User: The target is serine O-acetyltransferase from Eubacteriales.

Target sequence: MLHHGLAGIIIAPNVHIGKNVTIFQHVTICKDNPEKMTYIDDNVIIGAGAVIMNNVHIGAGAKIGANSVVMCDVPANATAVGIPARIIQK

Starting nanobody, numbered sequentially along the chain: QVQLQESGGGLVQAGDSLRLSCAASGRTSGILVMGWFRQAPGKEREFVAASGESTVYADSVKGRFTISRNNAKNTVYLQMNSLKPEDTAVYYCVAVQLERDDSGRRHLADFYWGQGTQVTVSS

The two are predicted to dock like this:
Amino acid sequence: MLHHGLAGIIIAPNVHIGKNVTIFQHVTICKDNPEKMTYIDDNVIIGAGAVIMNNVHIGAGAKIGANSVVMCDVPANATAVGIPARIIQK
Amino acid sequence: QVQLQESGGGLVQAGDSLRLSCAASGRTSGILVMGWFRQAPGKEREFVAASGESTVYADSVKGRFTISRNNAKNTVYLQMNSLKPEDTAVYYCVAVQLERDDSGRRHLADFYWGQGTQVTVSS
């Protein structure tokens, strides 16, 4: 689900997005190495302005805080926030 | 628009220390995060550490490596202590920059990589 349509959302080509994913405005899922896949599993919520590096796996039900910079995998149902993002719960 | 130059790599023995540096030049305003990845032969590039508003380390280096920044010099450092043969890799500096678009509104995120510096740890 895309809030505010596609306003400022940039998604690199090598990204798999599961079901019921919510992506707020101005989210970037980066392109760096086209052979590397980023996986966004089911029921993930990505807050406005978040940046996701390539080659990460965002587990099912995870929540990414607004304006966070994710450079590592995020476990299922965990919350990642900050610059760079850290896991604050599972 | 951002150039990253690493230095400080070399050949050392297990248990030794090294300090890597990475200086950013060019259009450096808006750099939010600087950090390090590494790539060992035959392996994928992996996250090591990053510094921005906070600091995050990969589990494999916690307690042995320390990242720090000098924002006035746009330079990030990686102090690597208690080095192991498993730390052998090319170490790449990374910077995450957030710039305003041409209208001066909403920022656009870019990633920049250095050329890499070799660290070899012999037993």

All structures and binding changes discussed here are computational predictions, not experimental observations.

What does L32M+G52D+S54N+F111L do to the nanobody?

Advisor: This mutant ranks far worse than the start, which remains the parent sequence. In the parent, binder Phe111 in CDR3 rests against target Cys30, Val51 and Met53, and binder Ser54 in CDR2 pairs its backbone with that of target Ile83. The mutant cannot be placed reliably on the target, so its contacts are unknown and no single mutation can be blamed.

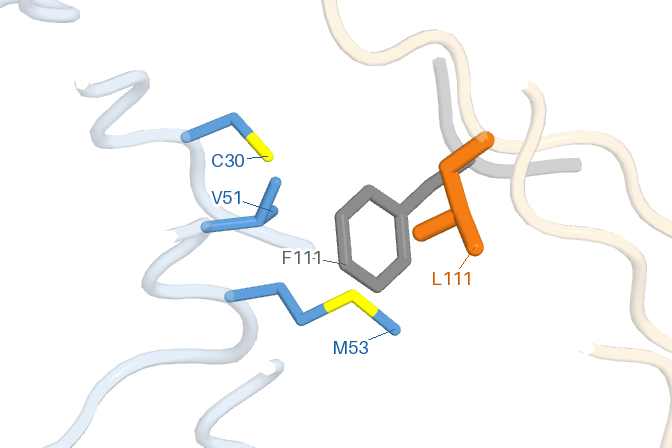
F111L beside target Cys30, Val51 and Met53, with the old side chain in gray, the new one in orange and target residues in blue. Here and below, any dashes link polar atoms that lie close in one sampled model; the text goes by what most predictions agree on, which may be fewer bonds.

User: How does S51I+V56N fare?

Advisor: It is predicted to be beneficial and becomes the parent sequence. Binder Val56 lies against target Pro84 and Arg86, while Asn56 keeps the Arg86 contact and hydrogen-bonds to the backbone of target Ala85. Hydrogen bonds also appear from the backbone of binder Thr55 to target Arg86, and from binder Arg106 to the backbone of target Gly49. Binder position 51 only grazes target Pro84 either way, so the new amide is the likelier contributor, though the mutations are not separated.

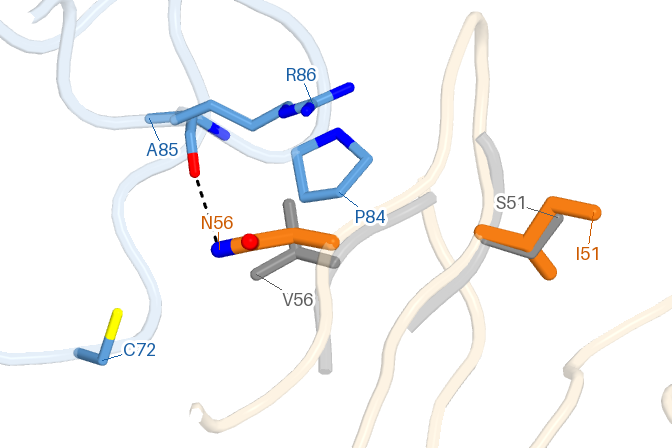
V56N and S51I with target Cys72, Pro84, Ala85 and Arg86.

User: What about N56M+R106Y?

Advisor: The pair is computed to be strongly unfavorable. Binder Met56 touches target Cys72 but has no amide to bond with the Ala85 backbone. Binder Tyr106 meets target Asn67 in place of the arginine's bond to Gly49, and binder Thr55 loses its bond to target Arg86. The added packing apparently does not repay the lost hydrogen bonds.

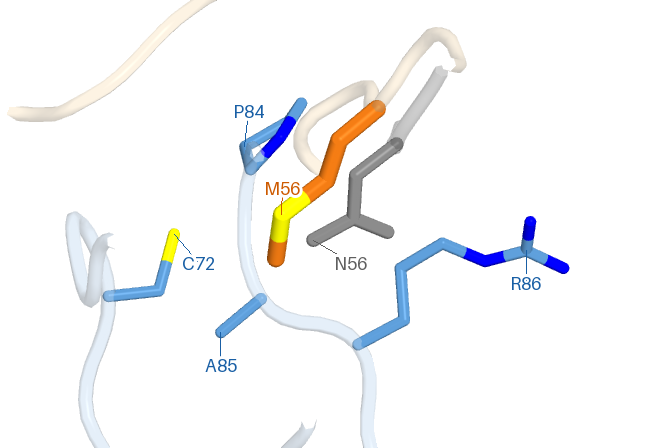
N56M with target Cys72, Pro84, Ala85 and Arg86.

User: And I51R+G52P+S54G+R106P?

Advisor: This is predicted to be highly deleterious. No dependable binding mode emerges to compare with the parent, where binder Ser54 and Arg106 bond to the target backbone at Ile83 and Gly49, respectively. Proline restricts the backbone and removes its amide hydrogen, so distorted CDR2 and CDR3 loops are one possible cause.

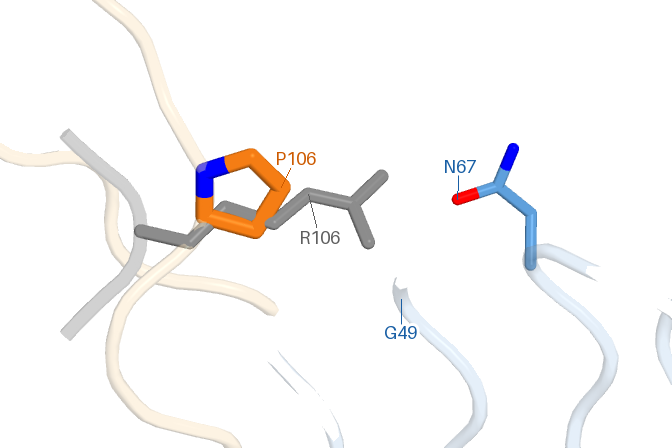
R106P near target Gly49 and Asn67.

User: What happens with A50S+S54D+A109R+F111R?

Advisor: It is expected to reduce affinity greatly. Binder Asp54 forms a salt bridge with target Arg86, and binder Arg111 with target Asp32, but the nanobody shifts on the target. Binder position 54 loses its backbone pairing with target Ile83, Arg109 gives up the alanine's contacts with target Thr28 and Val51, and binder Phe37 and Trp113 leave target Met53. Matching charges seems a poor exchange for that close fit.

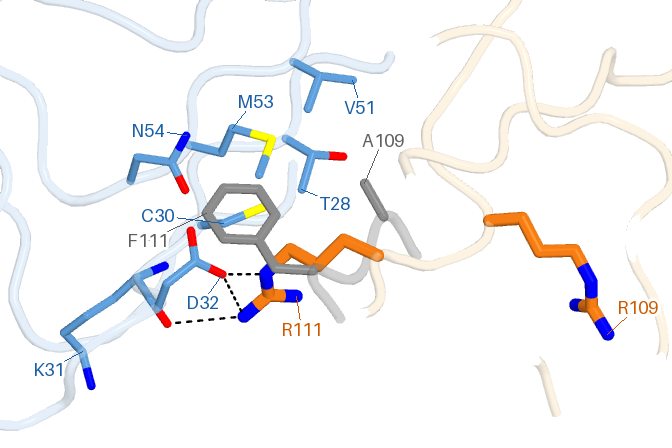
F111R and A109R with target Thr28, Cys30, Asp32, Val51 and Met53.

User: How does S54G+F111L compare?

Advisor: It ranks better and is carried forward as the parent sequence. Binder Gly54 preserves the backbone hydrogen bond to target Ile83, which needs no side chain. Binder Leu111 keeps the phenylalanine's contacts with target Cys30 and Met53 and also reaches Asp32, although binder Val33 slips off target Val69 and Ile83. Each mutation appears earlier in a mutant that ranks far worse, so a poor combination need not condemn its members.

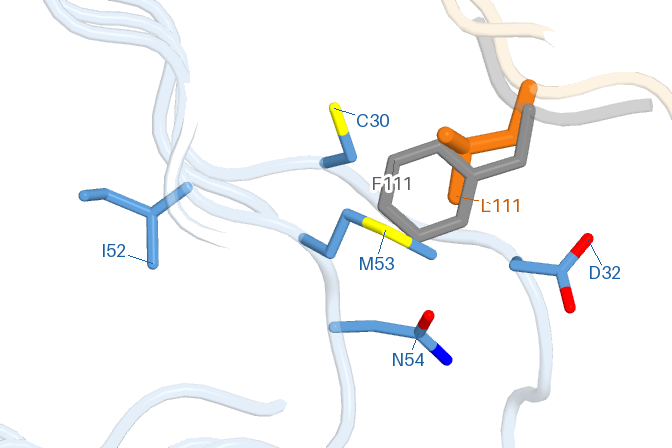
F111L among target Cys30, Asp32, Ile52, Met53 and Asn54.

User: What is the effect of G54S+T55I+R106I+A109Y?

Advisor: The combination is computed to be unfavorable. Binder Ile106 gains contacts with target Asn67 and Ile83, and binder Ser54 adds a bond to the backbone of target Pro84. However, binder Ile55 loses the backbone bond to target Arg86, and Tyr109 does not settle on target Thr28 and Val51 as alanine does. Together with the earlier arginine, this suggests that large side chains fit poorly at binder position 109.

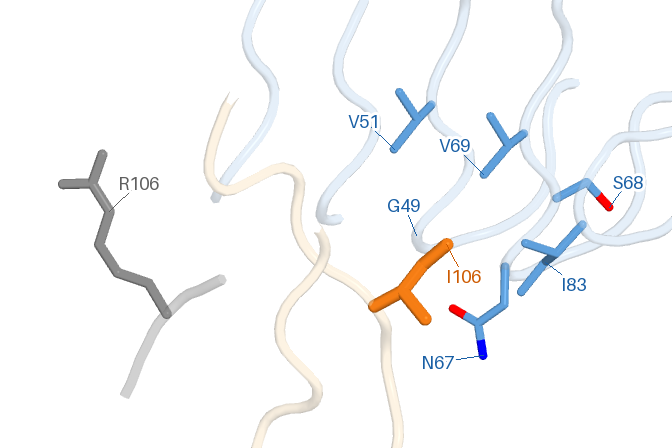
R106I with target Gly49, Asn67, Val69 and Ile83, the old binder superimposed on the new pose.

User: What about L32F+G52K?

Advisor: This mutant ranks far worse. In the parent, binder Leu32 sits against target Val69, and binder Gly52 lies at the edge of target Ile83 and Pro84. Both mutations add bulk, so crowding is plausible, but there is no trustworthy model of the complex to confirm it.

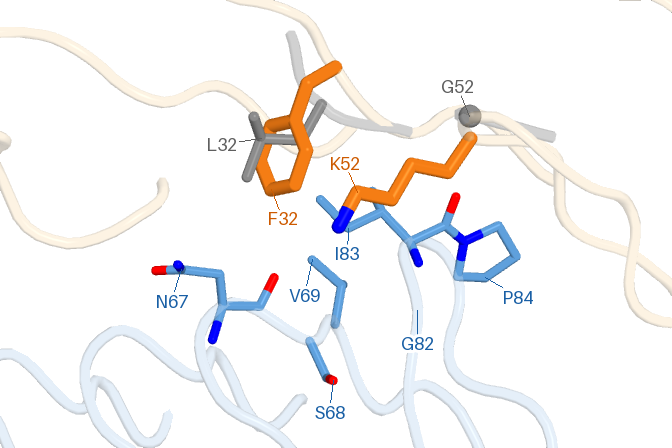
G52K and L32F superimposed on the earlier design's pose, near target Asn67, Val69, Ile83 and Pro84.

User: And E53R+D110Y?

Advisor: It is predicted to be deleterious. Binder Arg53 keeps the glutamate's backbone bond and packing with target Ile83, and binder position 110 makes no lasting contact as either residue. Elsewhere, binder Leu32 loses target Val69 and binder Leu111 loses target Cys30. Contacts at the mutated positions do not explain the result.

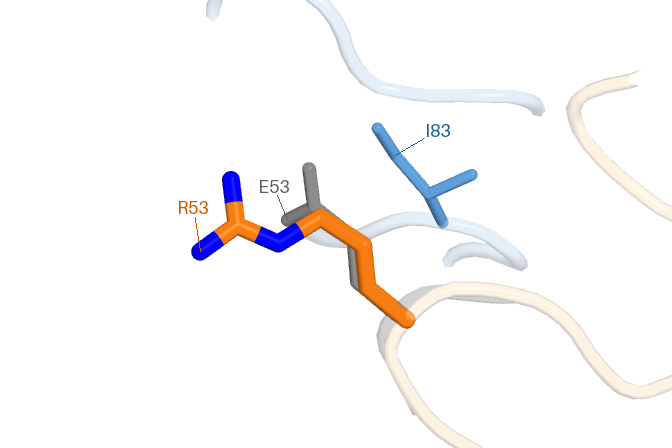
E53R beside target Ile83.

User: How does G54N+T55D do?

Advisor: It is predicted to be neutral, so the parent sequence stays. Binder Asn54 adds hydrogen bonds to the backbone of target Ile83 and Pro84, while binder Asp55 keeps the backbone bond to target Arg86 and adds a salt bridge. Binder Val33 regains target Val69 and Ile83, but binder Leu32 and Asn56 lose target Val69 and Pro84, respectively. The new polar bonds may only just repay the cost of shedding water.

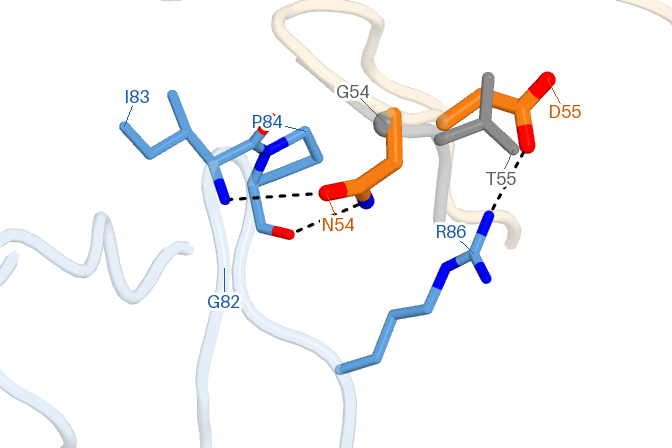
G54N and T55D with target Gly82, Ile83, Pro84 and Arg86.

User: What does L32F+A50V give?

Advisor: A large reduction in affinity is expected. Binder Ala50 nestles against target Met71 and Pro84 in the parent, where a branched valine may not fit. The mutant has no reliable docked structure, though, and replacing binder Leu32 beside target Val69 could also be responsible.

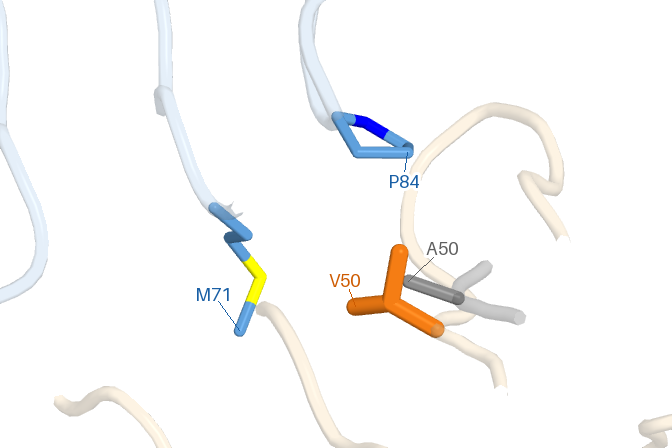
A50V with target Met71 and Pro84.

User: What about G54L+V94R?

Advisor: It ranks worse than the parent sequence. Binder Leu54 retains the backbone bond to target Ile83 and reaches Arg86. Binder Arg94, replacing a valine that hardly meets the target, forms a salt bridge with target Asp32 and lies on Met53. Meanwhile, binder Phe37 and Trp113 lose that methionine, suggesting that the arginine displaces useful aromatic packing.

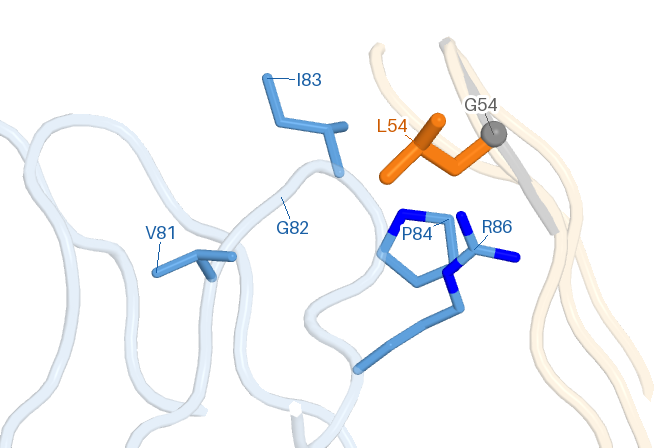
G54L with target Val81, Gly82, Ile83, Pro84 and Arg86.

User: And E99L+L111F?

Advisor: This mutant ranks about the same and is not kept. Binder position 99 has no stable target contact before or after. Binder Phe111 covers target Cys30 and Met53 as leucine does, touching target Asn54 instead of Asp32. Either hydrophobic side chain seems acceptable in this background.

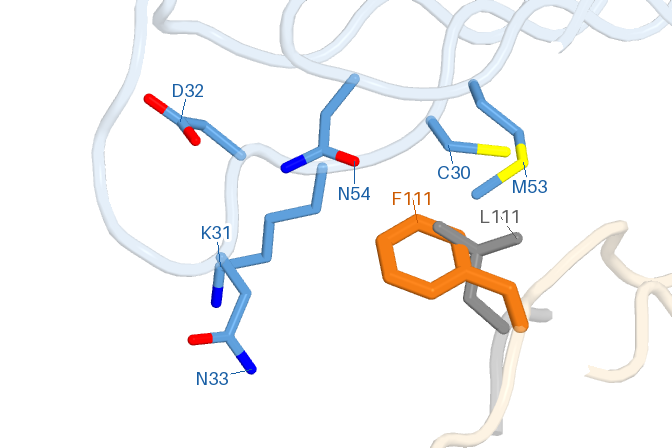
L111F with target Cys30, Asp32, Met53 and Asn54.

User: What happens with L108I+A109S+D110Y+L111E?

Advisor: It is expected to enhance affinity and becomes the parent sequence. Where binder Ala109 offers only packing, Ser109 hydrogen-bonds to target Thr28 and the Cys30 backbone, pairs its own backbone with target Lys31, and still touches Val51. Binder Glu111 keeps the leucine's contacts and adds hydrogen bonds to target Asn33 and the backbone of target Asn54. Binder Tyr110 now lies against target Asp32, while Ile108 gives up the leucine's contact with target Ile10. The gain plausibly comes from satisfying polar groups on these target loops while preserving packing, but no mutation is isolated.

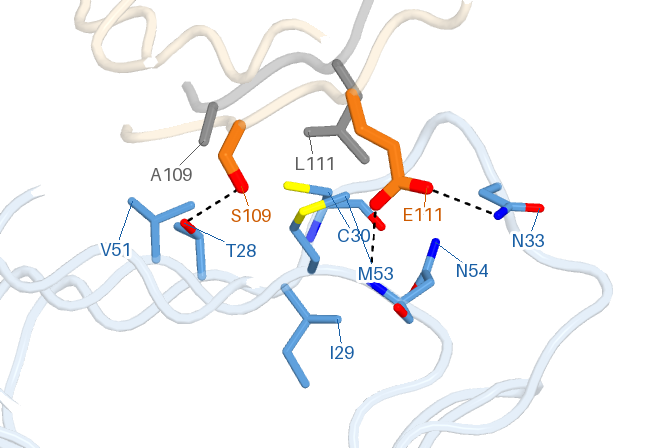
L111E and A109S with target Thr28, Cys30, Asn33, Val51, Met53 and Asn54.

User: How does I51S+E53Y+G54S+Y110D fare?

Advisor: It is computed to be highly unfavorable. Binder positions 51, 53 and 54 keep essentially the same contacts around target Ile83 and Pro84. Binder Asp110, however, loses the tyrosine's packing on target Asp32 and may be repelled by its charge. Binder Ser109 also loses its bond to target Thr28, and binder His107 leaves target His26. A loosened CDR3 is a reasonable inference, though the CDR2 mutations may contribute.

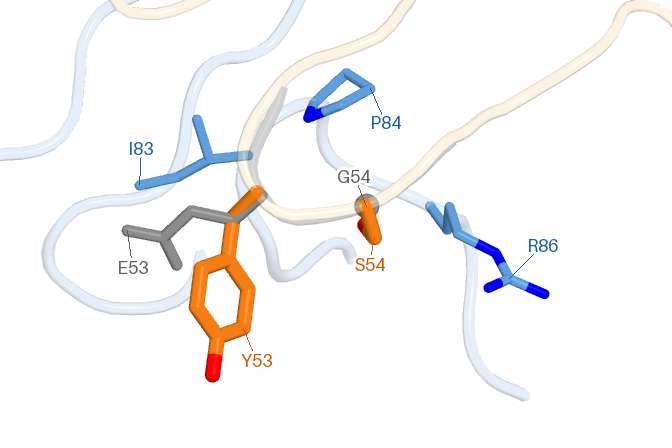
G54S and E53Y with target Ile83, Pro84 and Arg86.

User: What about E53L+S109N?

Advisor: The pair is predicted to be strongly deleterious. Binder Leu53 contacts target Ile83 just as glutamate does. Binder Asn109 still touches target Thr28, Cys30 and Val51, but the serine's hydrogen bonds are all gone. Polarity alone is apparently insufficient here, and the short reach of the hydroxyl probably matters.

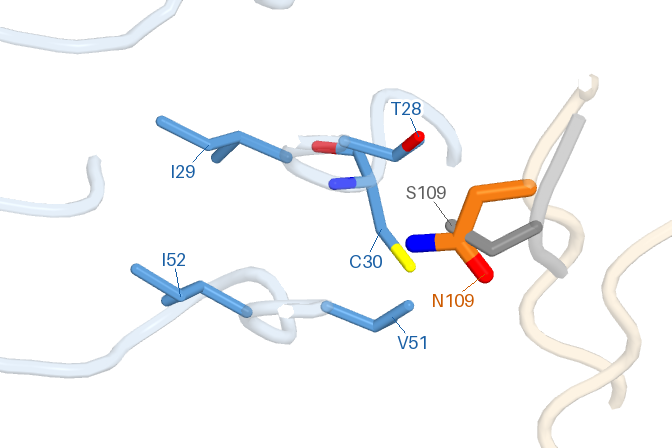
S109N with target Thr28, Ile29, Cys30, Val51 and Ile52.

User: And G104L+Y110F?

Advisor: Affinity is expected to be about unchanged, and the parent sequence is retained. Binder position 104 only brushes target His26 in either form. Binder Phe110 rests on target Asp32 as tyrosine does, which suggests that the hydroxyl is dispensable. An added hydrogen bond from binder Glu111 to target Asn54 brings no evident benefit.

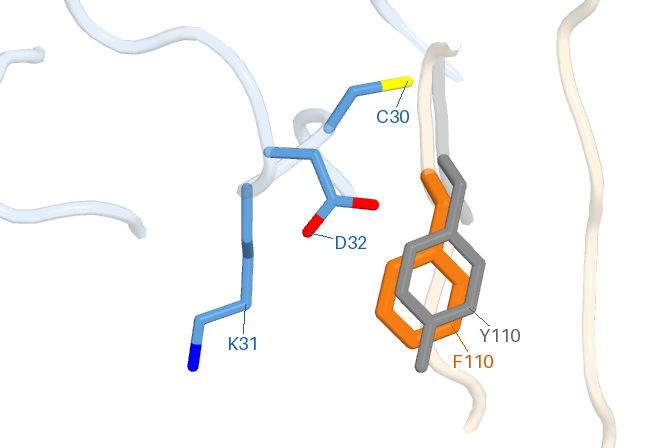
Y110F with target Cys30, Lys31 and Asp32.

User: What does L32F+N56T+I108F+Y112V do?

Advisor: It ranks far worse. Binder Thr56 keeps target Pro84 but loses the asparagine's bond to Ala85 and its contact with Arg86. Binder Phe32 adds target Ile83, Phe108 reaches target Ile10, and binder position 112 stays off the interface. Packing is also lost between binder Val33, Val96 and Leu98 and target Pro84, Val69 and Val51, respectively. Both the missing amide and the disturbed hydrophobic contacts may matter.

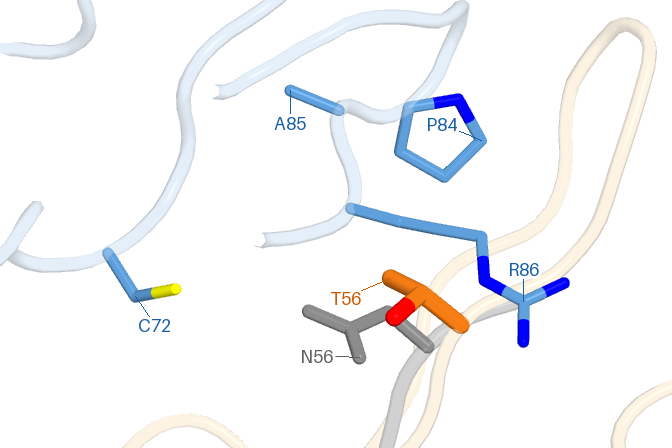
N56T with target Cys72, Pro84, Ala85 and Arg86.

User: How about H107P+E111F?

Advisor: This is computed to be very unfavorable. Binder Pro107 still meets target His26. Binder Phe111 keeps target Cys30 and Met53 but cannot make the glutamate's hydrogen bonds to target Asn33 and Asn54, and binder Leu32, Val96 and Leu98 lose hydrophobic contacts. Losing those bonds is a likely cost, though proline could also strain the loop.

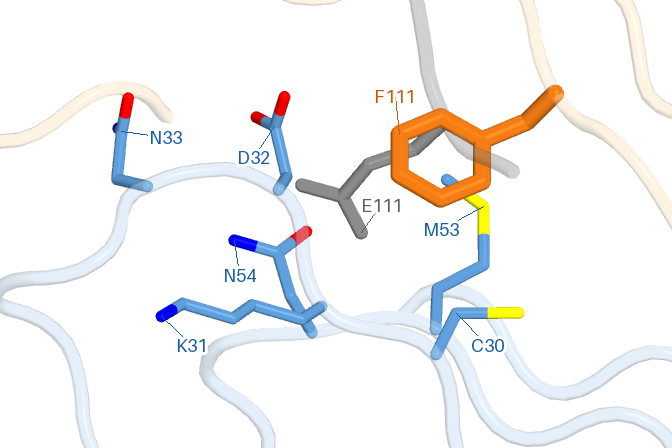
E111F with target Cys30, Asp32, Asn33, Met53 and Asn54.

User: Which design is best overall?

Advisor: The best carries S51I+S54G+V56N+L108I+A109S+D110Y+F111E. It ranks far better than the start, and its interface is predicted with confidence.

Its sequence is: QVQLQESGGGLVQAGDSLRLSCAASGRTSGILVMGWFRQAPGKEREFVAAIGEGTNYADSVKGRFTISRNNAKNTVYLQMNSLKPEDTAVYYCVAVQLERDDSGRRHISYEYWGQGTQVTVSS

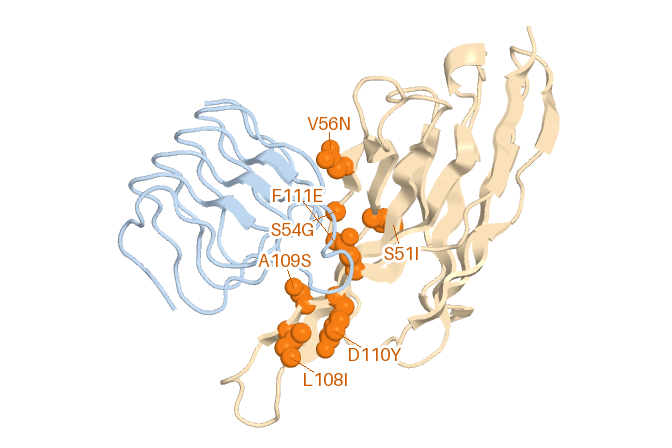
The whole final complex, with the target in pale blue, the binder in pale orange and side chains that differ from the start as orange spheres.

User: What does this target want from a binder?

Advisor: The predictions favor a hydrophobic center flanked by hydrogen bonds to the target's loops. Binder Leu32, Val33, Phe37, Phe47, Ala50, Val96, Leu98 and Trp113 cover the patch formed by target Val51, Met53, Val69, Met71, Cys72 and Pro84.

In CDR2, they favor backbone bonds from binder positions 53 to 55 to target Ile83 and Arg86, with glycine sufficient at 54, and an asparagine at 56 to reach the backbone of target Ala85. In CDR3, they favor a small hydroxyl at 109 for target Thr28 and Cys30, an aromatic ring at 110 against target Asp32, and a glutamate at 111 that lies along target Met53 while bonding to Asn33 and Asn54.

The predictions disfavor mutants that add bulk at binder positions 32, 50 or 52, go beyond serine's size at 109, replace Asn56, or put proline into these loops, although each of those changes comes with other mutations. They also disfavor salt bridges gained at the expense of backbone pairing or of the aromatic packing on target Met53.